Mutating an antibody Fv against a Leptospira VOC family protein

The target was a VOC family protein from Leptospira: MQKFYSVNLHGGEDTAKAAEFYKQLFGWQEGTLSEGHSELWANDSLRIVFSRPTKNCPVSPGTITMEFYDLPDFSKSGLVREEGTGNSSSYLSYLDPWKNRIWVYVR

The starting Fv, numbered sequentially along each chain, was: VH: EVQLVQSGAEVKKPGASVKVSCKASGYIEDLYAVHWVRQAPGQGLEWMGRIIPARGATNYAQKFQGRVTMTRDTSISTAYMELSRLRSDDTAVYYCARAPMSYWGQGTLVTVSS VL: QSVLTQPPSVSEAPRQRVTISCSGSSSKVASADIHWYQQLPGKAPKLLIYYNNARPAGVSDRFSGSKSGTSASLAISGLQSEDEADYYCAAQFFEERITVFGGGTKLTVL

Co-folded model of the target and the binder:
Amino acid sequence: MQKFYSVNLHGGEDTAKAAEFYKQLFGWQEGTLSEGHSELWANDSLRIVFSRPTKNCPVSPGTITMEFYDLPDFSKSGLVREEGTGNSSSYLSYLDPWKNRIWVYVR
Amino acid sequence: EVQLVQSGAEVKKPGASVKVSCKASGYIEDLYAVHWVRQAPGQGLEWMGRIIPARGATNYAQKFQGRVTMTRDTSISTAYMELSRLRSDDTAVYYCARAPMSYWGQGTLVTVSS
Amino acid sequence: QSVLTQPPSVSEAPRQRVTISCSGSSSKVASADIHWYQQLPGKAPKLLIYYNNARPAGVSDRFSGSKSGTSASLAISGLQSEDEADYYCAAQFFEERITVFGGGTKLTVL
């Protein structure tokens, strides 16, 4: 038997800052916080880990997809709108300060 | 800076229809829904429905299903709410709000009197 | 029967903390996103908290939101006379694609 454990995103040098960013942005539940490893729960079963990249434990920026009933106002969030890619009539694309990508859809 | 500007106050008789407009004066992506919320005098907020301008998709509160129609014209950044078969208890201030209801119009008073 | 129940009024002294509750009548509220709005007399509502606990830019950190199961709370610390207003919770139901407002709570600062 196998179980999904987590997805790891690029958390920069102080991953607690990345976790706080996502907590403020999406309201995810706080888990462990530290400089090198921070966790949030996007729901009851989905753990998102923000990892400090090191030579022994490399991590690259990743892409997540969020579907919203109602899109949040990202204009003052620290996300950067990524224009000229994808289908802007169907979804929007943003980059966070650590170069992770977020695709957003509206239900 | 996004501002939502609504059409002016209206006085209607029972049985008539009203169409309220909501124009955005700044840029906002068409994937951000436009919500319509009303407030009767001395009462709380009541959600009527939403429209997603990018694809024209609508969702209405069950109470208004069959009486409300929400449309948009993306070329002029304007959303519309039309309420038909008006009755006196439809007297309210009608608000539009957008994304995620952080921008609100000034409200449109609709008075229904016989 | 209301989907979201709020107390009609709450009051508290200046500089104190008040909590406004928002109780869901259905288990579906546990999976809904809760937003909070402030409405000053004669004004349009203003978003205070979105997505249960996120605070928009420009909203004081005296305002905080929380949710547990089908119950949500707005907390206001360091109460000021300017906080006298009506406060509404709203639930966004993802699967049903609808929003429902609570009945509102009038806050009085004594």

Every structure and outcome here was computed from models of the interface, and none was measured.

Round 1 paired heavy Glu29Phe with light Phe94Trp. Heavy Glu29, in CDR-H1, had formed a salt bridge with target Arg81 and rested against Leu92. Light Phe94, in CDR-L3, had lain against target Glu67, Phe68, Tyr69 and Arg107, its backbone hydrogen bonding to that arginine. The pair was computed to be strongly unfavorable, and the starting design was kept. The variant could not be placed reliably on the target. Losing the charge pair or crowding the site with a larger ring could have been responsible.

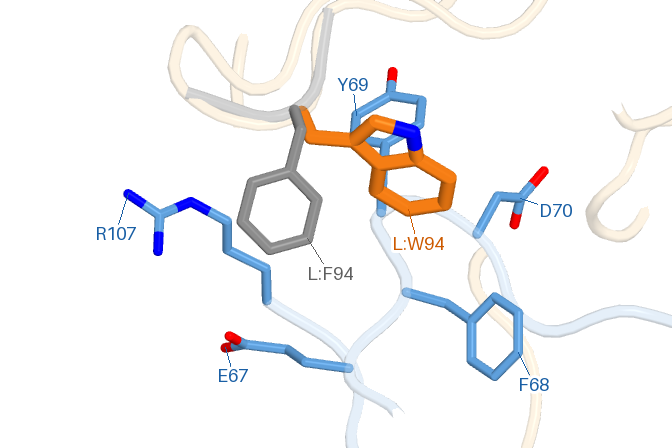
Light Phe94Trp is overlaid on the earlier pose near target Glu67 through Asp70 and Arg107, with the old side chain gray, the new one orange and target residues blue. The close-ups each come from a single predicted structure, whose polar contacts are dashed; the text counts only contacts that most of the models share.

Round 2 tried heavy Ala33Pro in CDR-H1, where the alanine had only grazed target Asp70. This gave a predicted gain and became the best design so far. The proline sat against target Val106, and light Gln92 settled against target Asp70, while contacts from heavy Leu31 to target Ser89 and heavy Pro100 to target Asp73 lapsed. The ring probably supplied nonpolar surface for the valine and may have steadied the loop.

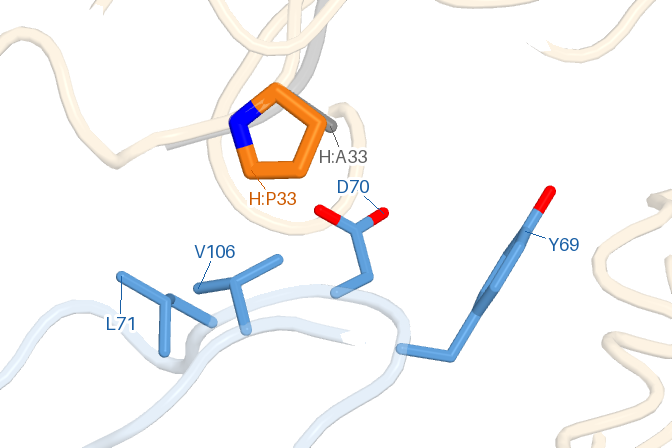
Heavy Ala33Pro is shown with target Tyr69, Asp70, Leu71 and Val106.

Round 3 combined light Tyr50Trp and light Thr99Ile. The framework tyrosine had brushed target Pro72, and the CDR-L3 threonine had hydrogen bonded to target Tyr69 through both backbone and side chain. The result was a predicted loss against the best design so far, and both were dropped. The tryptophan leaned on target Pro72 and the isoleucine on Tyr69, but the threonine's hydrogen bonds were gone, and light Gln92 let go of target Asp70. Added nonpolar contact apparently did not repay the lost polar bonds.

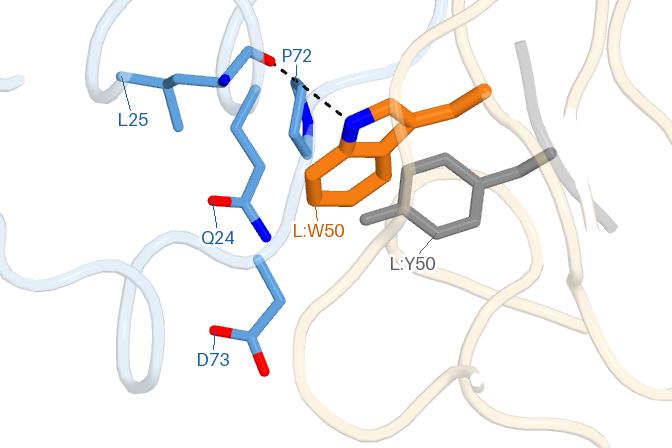
Light Tyr50Trp is shown with target Gln24, Leu25, Pro72 and Asp73.

Round 4 changed neighbors in CDR-H1 with heavy Leu31Gly and heavy Tyr32Asn. The leucine had nestled among target Ser90, Tyr91, Leu92 and Val106, while the tyrosine had touched target Leu71 and hydrogen bonded to the Pro72 backbone. A large predicted loss ruled the pair out. No dependable bound arrangement emerged, plausibly because the smaller residues removed much of the loop's hydrophobic surface and glycine loosened it.

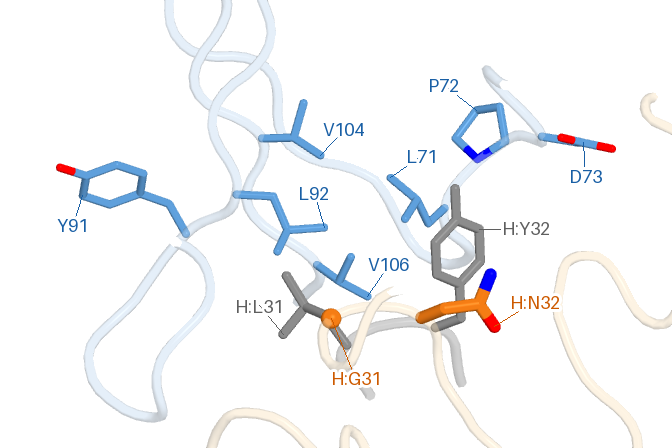
Heavy Leu31Gly and Tyr32Asn are shown with target Leu71, Pro72, Tyr91, Leu92 and Val106.

Round 5 tested heavy Leu31Thr with light Phe94Leu. The heavy leucine had covered target Ser90 through Leu92 and Val106, and the light phenylalanine had covered target Glu67 through Tyr69 and Arg107. The combination was computed to be highly unfavorable and was discarded. The threonine reached only target Leu92, and the new light leucine lost both the contact with target Glu67 and the backbone bond to Arg107. Each seemed too small for its site, though their costs could not be separated.

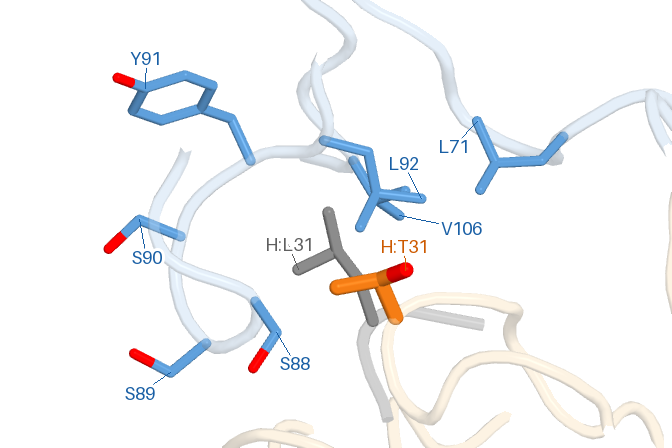
Heavy Leu31Thr is shown with target Leu71, Ser88 through Leu92 and Val106.

Round 6 introduced heavy Glu29Gln and light Gln92His. The glutamate had paired with target Arg81, and the CDR-L3 glutamine had touched target Tyr69 and hydrogen bonded to Asp70. The predicted loss was large, so neither was kept. The modelled complex was too uncertain to show new contacts. An amide cannot preserve a salt bridge, and a rigid imidazole may have fitted poorly beside target Asp70, so either mutation could have contributed.

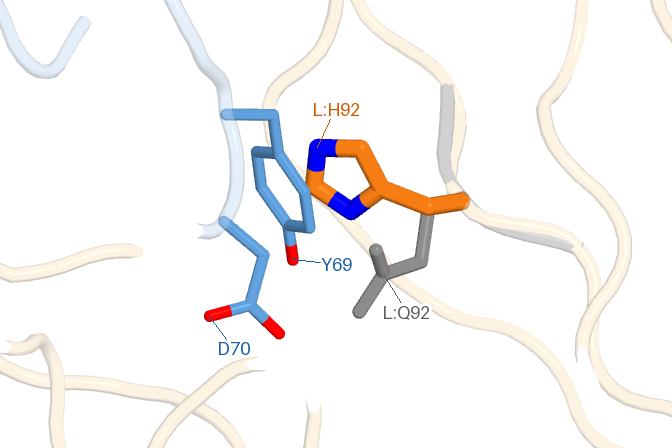
Light Gln92His is overlaid on the earlier pose beside target Tyr69 and Asp70.

Round 7 made heavy Glu29Ser and light Glu95Phe. These glutamates had formed salt bridges with target Arg81 and Arg107, respectively. The variant was computed to be strongly unfavorable and was set aside. It had no trustworthy placement on the target. All the replacements of heavy Glu29 had now fared badly, which suggested that its charge mattered, but each had come with a second mutation.

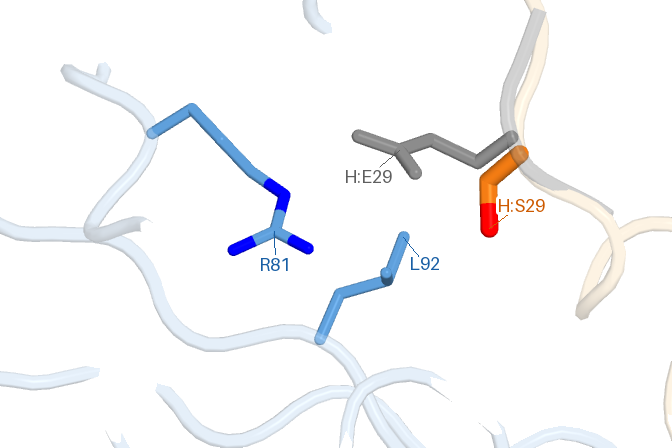
Heavy Glu29Ser is overlaid on the earlier pose beside target Arg81 and Leu92.

Round 8 tried heavy Ala54Pro alone, at a CDR-H2 position that had rested against target Ser89. It brought a large predicted loss and was rejected. The binding geometry was left uncertain, so contacts offered no explanation. Proline may have imposed a backbone shape that this loop could not accommodate.

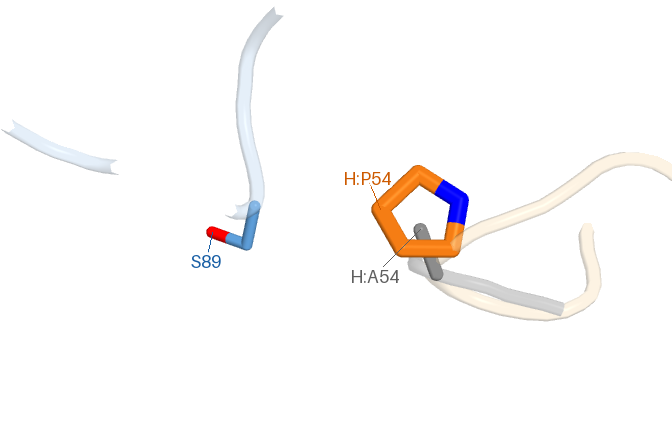
Heavy Ala54Pro is shown with target Ser89.

Round 9 joined light Glu95Gln to light Thr99Ile. The glutamate had formed a salt bridge with target Arg107, and the threonine had hydrogen bonded to target Tyr69. This was computed to be unfavorable, leaving the best design so far unchanged. The salt bridge became a hydrogen bond, and the isoleucine merely touched target Tyr69, although heavy Arg50 and light Arg97 gained bonds to that tyrosine. As in round 3, light Gln92 lost target Asp70 and heavy His35 lost target Tyr69, suggesting that the shared isoleucine disturbed this polar cluster.

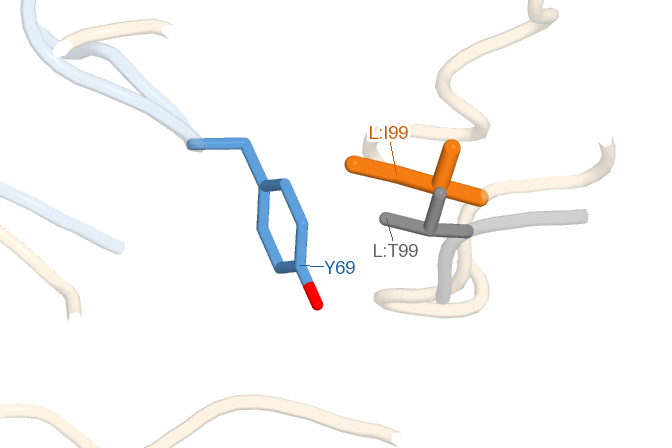
Light Thr99Ile is shown with target Tyr69.

Round 10 combined heavy Arg50Leu with light Phe94Trp. The CDR-H2 arginine had lain against target Tyr69 and hydrogen bonded to the backbones of Tyr69 and Arg107, residues that the light phenylalanine also touched. A large predicted loss followed, and the pair was dropped. No reliable complex was obtained. Leucine's side chain could not have supplied those bonds, and the tryptophan, also present in round 1, remained a possible cause.

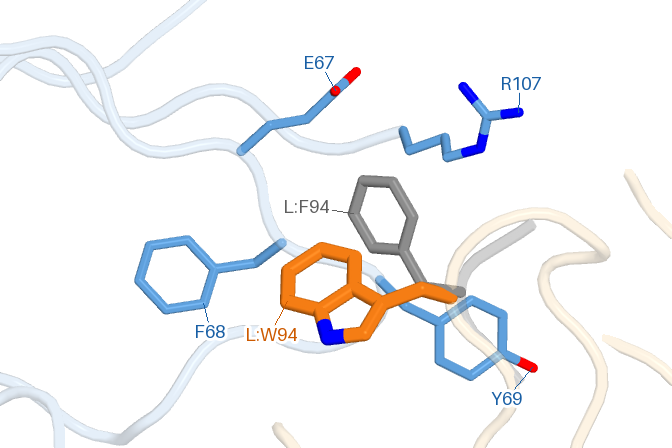
Light Phe94Trp is overlaid on the earlier pose near target Glu67, Phe68, Tyr69 and Arg107.

Round 11 tested heavy Ile52Tyr and heavy Ala99Phe. The CDR-H2 isoleucine had contacted target Val106, and the CDR-H3 alanine had just skimmed target Asp70 and Leu71. Together they were computed to be highly unfavorable and were not retained. The Fv's position on the target became unclear, perhaps because there was no room for one or both aromatic rings.

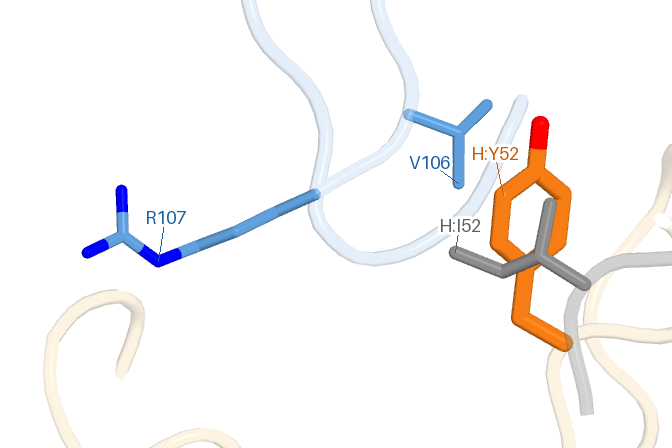
Heavy Ile52Tyr is shown with target Val106 and Arg107.

Round 12 made light Asp33Lys in CDR-L1 and light Ala54Ser in CDR-L2. Neither original residue had touched the target consistently. The pair was computed to be favorable, and both joined heavy Pro33 in the best design so far. The serine hydrogen bonded to the backbone of target Gln24, and the lysine lightly brushed target Phe26 and Gly27. Light Tyr51 gained contact with target Phe26, while light Phe94 lost its backbone bond to target Arg107. The benefit probably came from extending the interface onto the end of this target helix, but could not be assigned to either mutation alone.

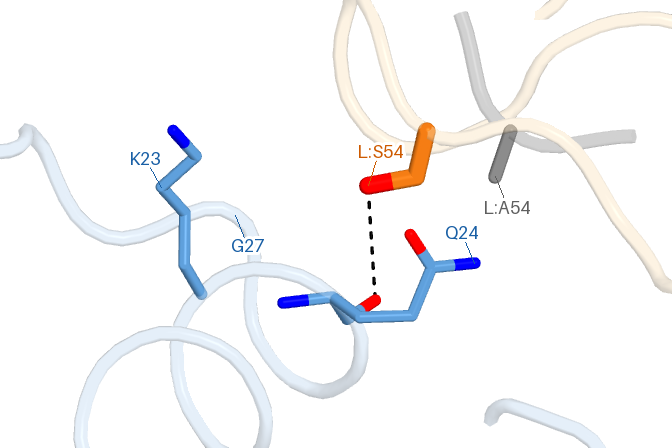
Light Ala54Ser is shown with target Lys23, Gln24 and Gly27.

Round 13 tried heavy Tyr103Ser in CDR-H3. The tyrosine had pressed against target Asp73 and hydrogen bonded to it. The predicted loss was large, and the tyrosine stayed. Serine made no lasting target contact. Heavy Tyr32 also lost a bond to the target Phe74 backbone, and heavy Ala99 and Pro100 parted from target Asp73 and Leu71, respectively. The ring seemed both to carry its hydroxyl within reach of the aspartate and to support the surrounding loops.

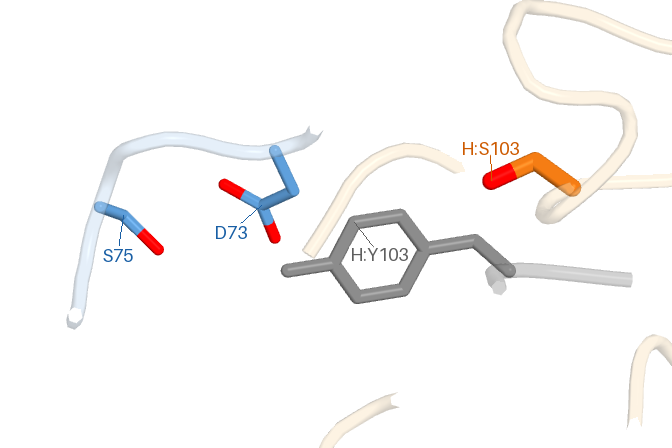
Heavy Tyr103Ser is shown with target Asp73 and Ser75.

Round 14 tested light Tyr50Thr. In the best design so far, this tyrosine hydrogen bonded to the backbone of target Gln24. The mutation was computed to be unfavorable and was left out. Threonine made no consistent contact, and light Tyr51 slipped off target Phe26, although light Phe94 recovered its bond to target Arg107. Threonine was probably too short. Since tryptophan had also been part of a predicted loss, a well-placed hydroxyl seemed more useful than bulk alone.

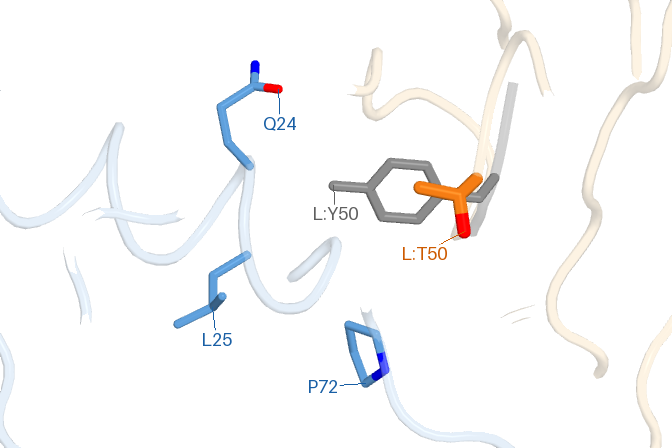
Light Tyr50Thr is shown with target Gln24, Leu25 and Pro72.

Round 15 paired heavy Pro100Gln with light Tyr51Phe. The CDR-H3 proline had lain along target Asp70, Leu71 and Pro72. The CDR-L2 tyrosine had touched target Phe26, Phe68 and Pro72 and hydrogen bonded to the Asp70 backbone. The outcome was a predicted gain, and both were carried forward. Heavy Gln100 still touched target Pro72, and its backbone now bonded to target Asp70 and the Leu71 backbone. Light Phe51 gave up the hydroxyl bond but kept the ring's contacts and added target Leu25 and Gly27. Light Ser54 settled against target Gln24, light Phe94 regained its bond to target Arg107, and light Gln92 lost its bond to target Asp70. Replacing proline freed a backbone NH, and phenylalanine may have suited the largely nonpolar patch, so either could have helped.

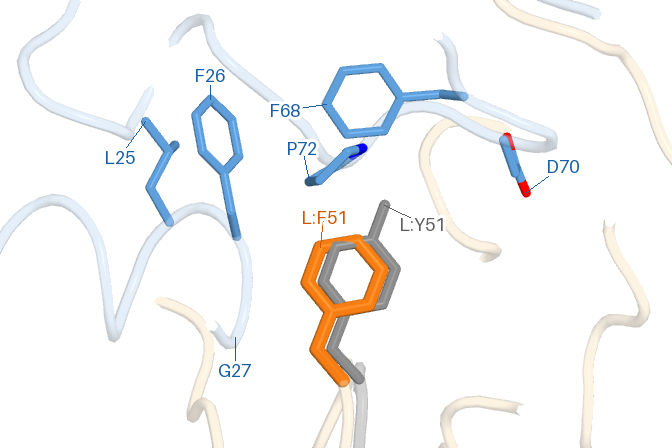
Light Tyr51Phe is shown with target Leu25, Phe26, Gly27, Phe68, Asp70 and Pro72.

The best design overall carried heavy Ala33Pro and Pro100Gln with light Asp33Lys, Tyr51Phe and Ala54Ser. It showed a large predicted gain over the start, and its interface was modelled with confidence.

Its sequence was: VH: EVQLVQSGAEVKKPGASVKVSCKASGYIEDLYPVHWVRQAPGQGLEWMGRIIPARGATNYAQKFQGRVTMTRDTSISTAYMELSRLRSDDTAVYYCARAQMSYWGQGTLVTVSS VL: QSVLTQPPSVSEAPRQRVTISCSGSSSKVASAKIHWYQQLPGKAPKLLIYFNNSRPAGVSDRFSGSKSGTSASLAISGLQSEDEADYYCAAQFFEERITVFGGGTKLTVL

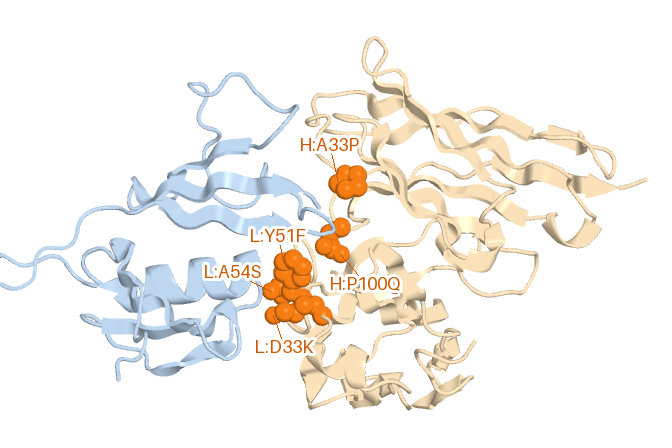
The whole final complex is shown with the target pale blue, the binder pale orange and the side chains that differ from the start as orange spheres.

The predictions favored a binder that met target Tyr69 through Asp73 with hydrogen bonds, supplied by heavy Tyr32, His35, Arg50 and Tyr103, light Thr99 and the backbone of heavy Gln100. Of these, heavy Tyr103 had the clearest individual support. Nonpolar heavy Leu31, Pro33 and Ile52 suited target Val106, while light Phe51 and Phe94 suited the surfaces around target Phe68. Acidic heavy Glu29 and light Glu95 matched target Arg81 and Arg107. Hydrogen bond donors served the end of the target helix, where light Tyr50 and Ser54 reached the target Gln24 backbone and light Lys33 ultimately reached that of target Gly27.

The predictions disfavored shortening heavy Tyr103 or light Tyr50, and placing proline at heavy position 54. On the less direct evidence of paired mutations, they also argued against neutralizing the glutamates, shrinking heavy Leu31 and Tyr32, resizing light Phe94, making heavy Arg50 or light Thr99 nonpolar, and putting aromatic rings at heavy positions 52 and 99.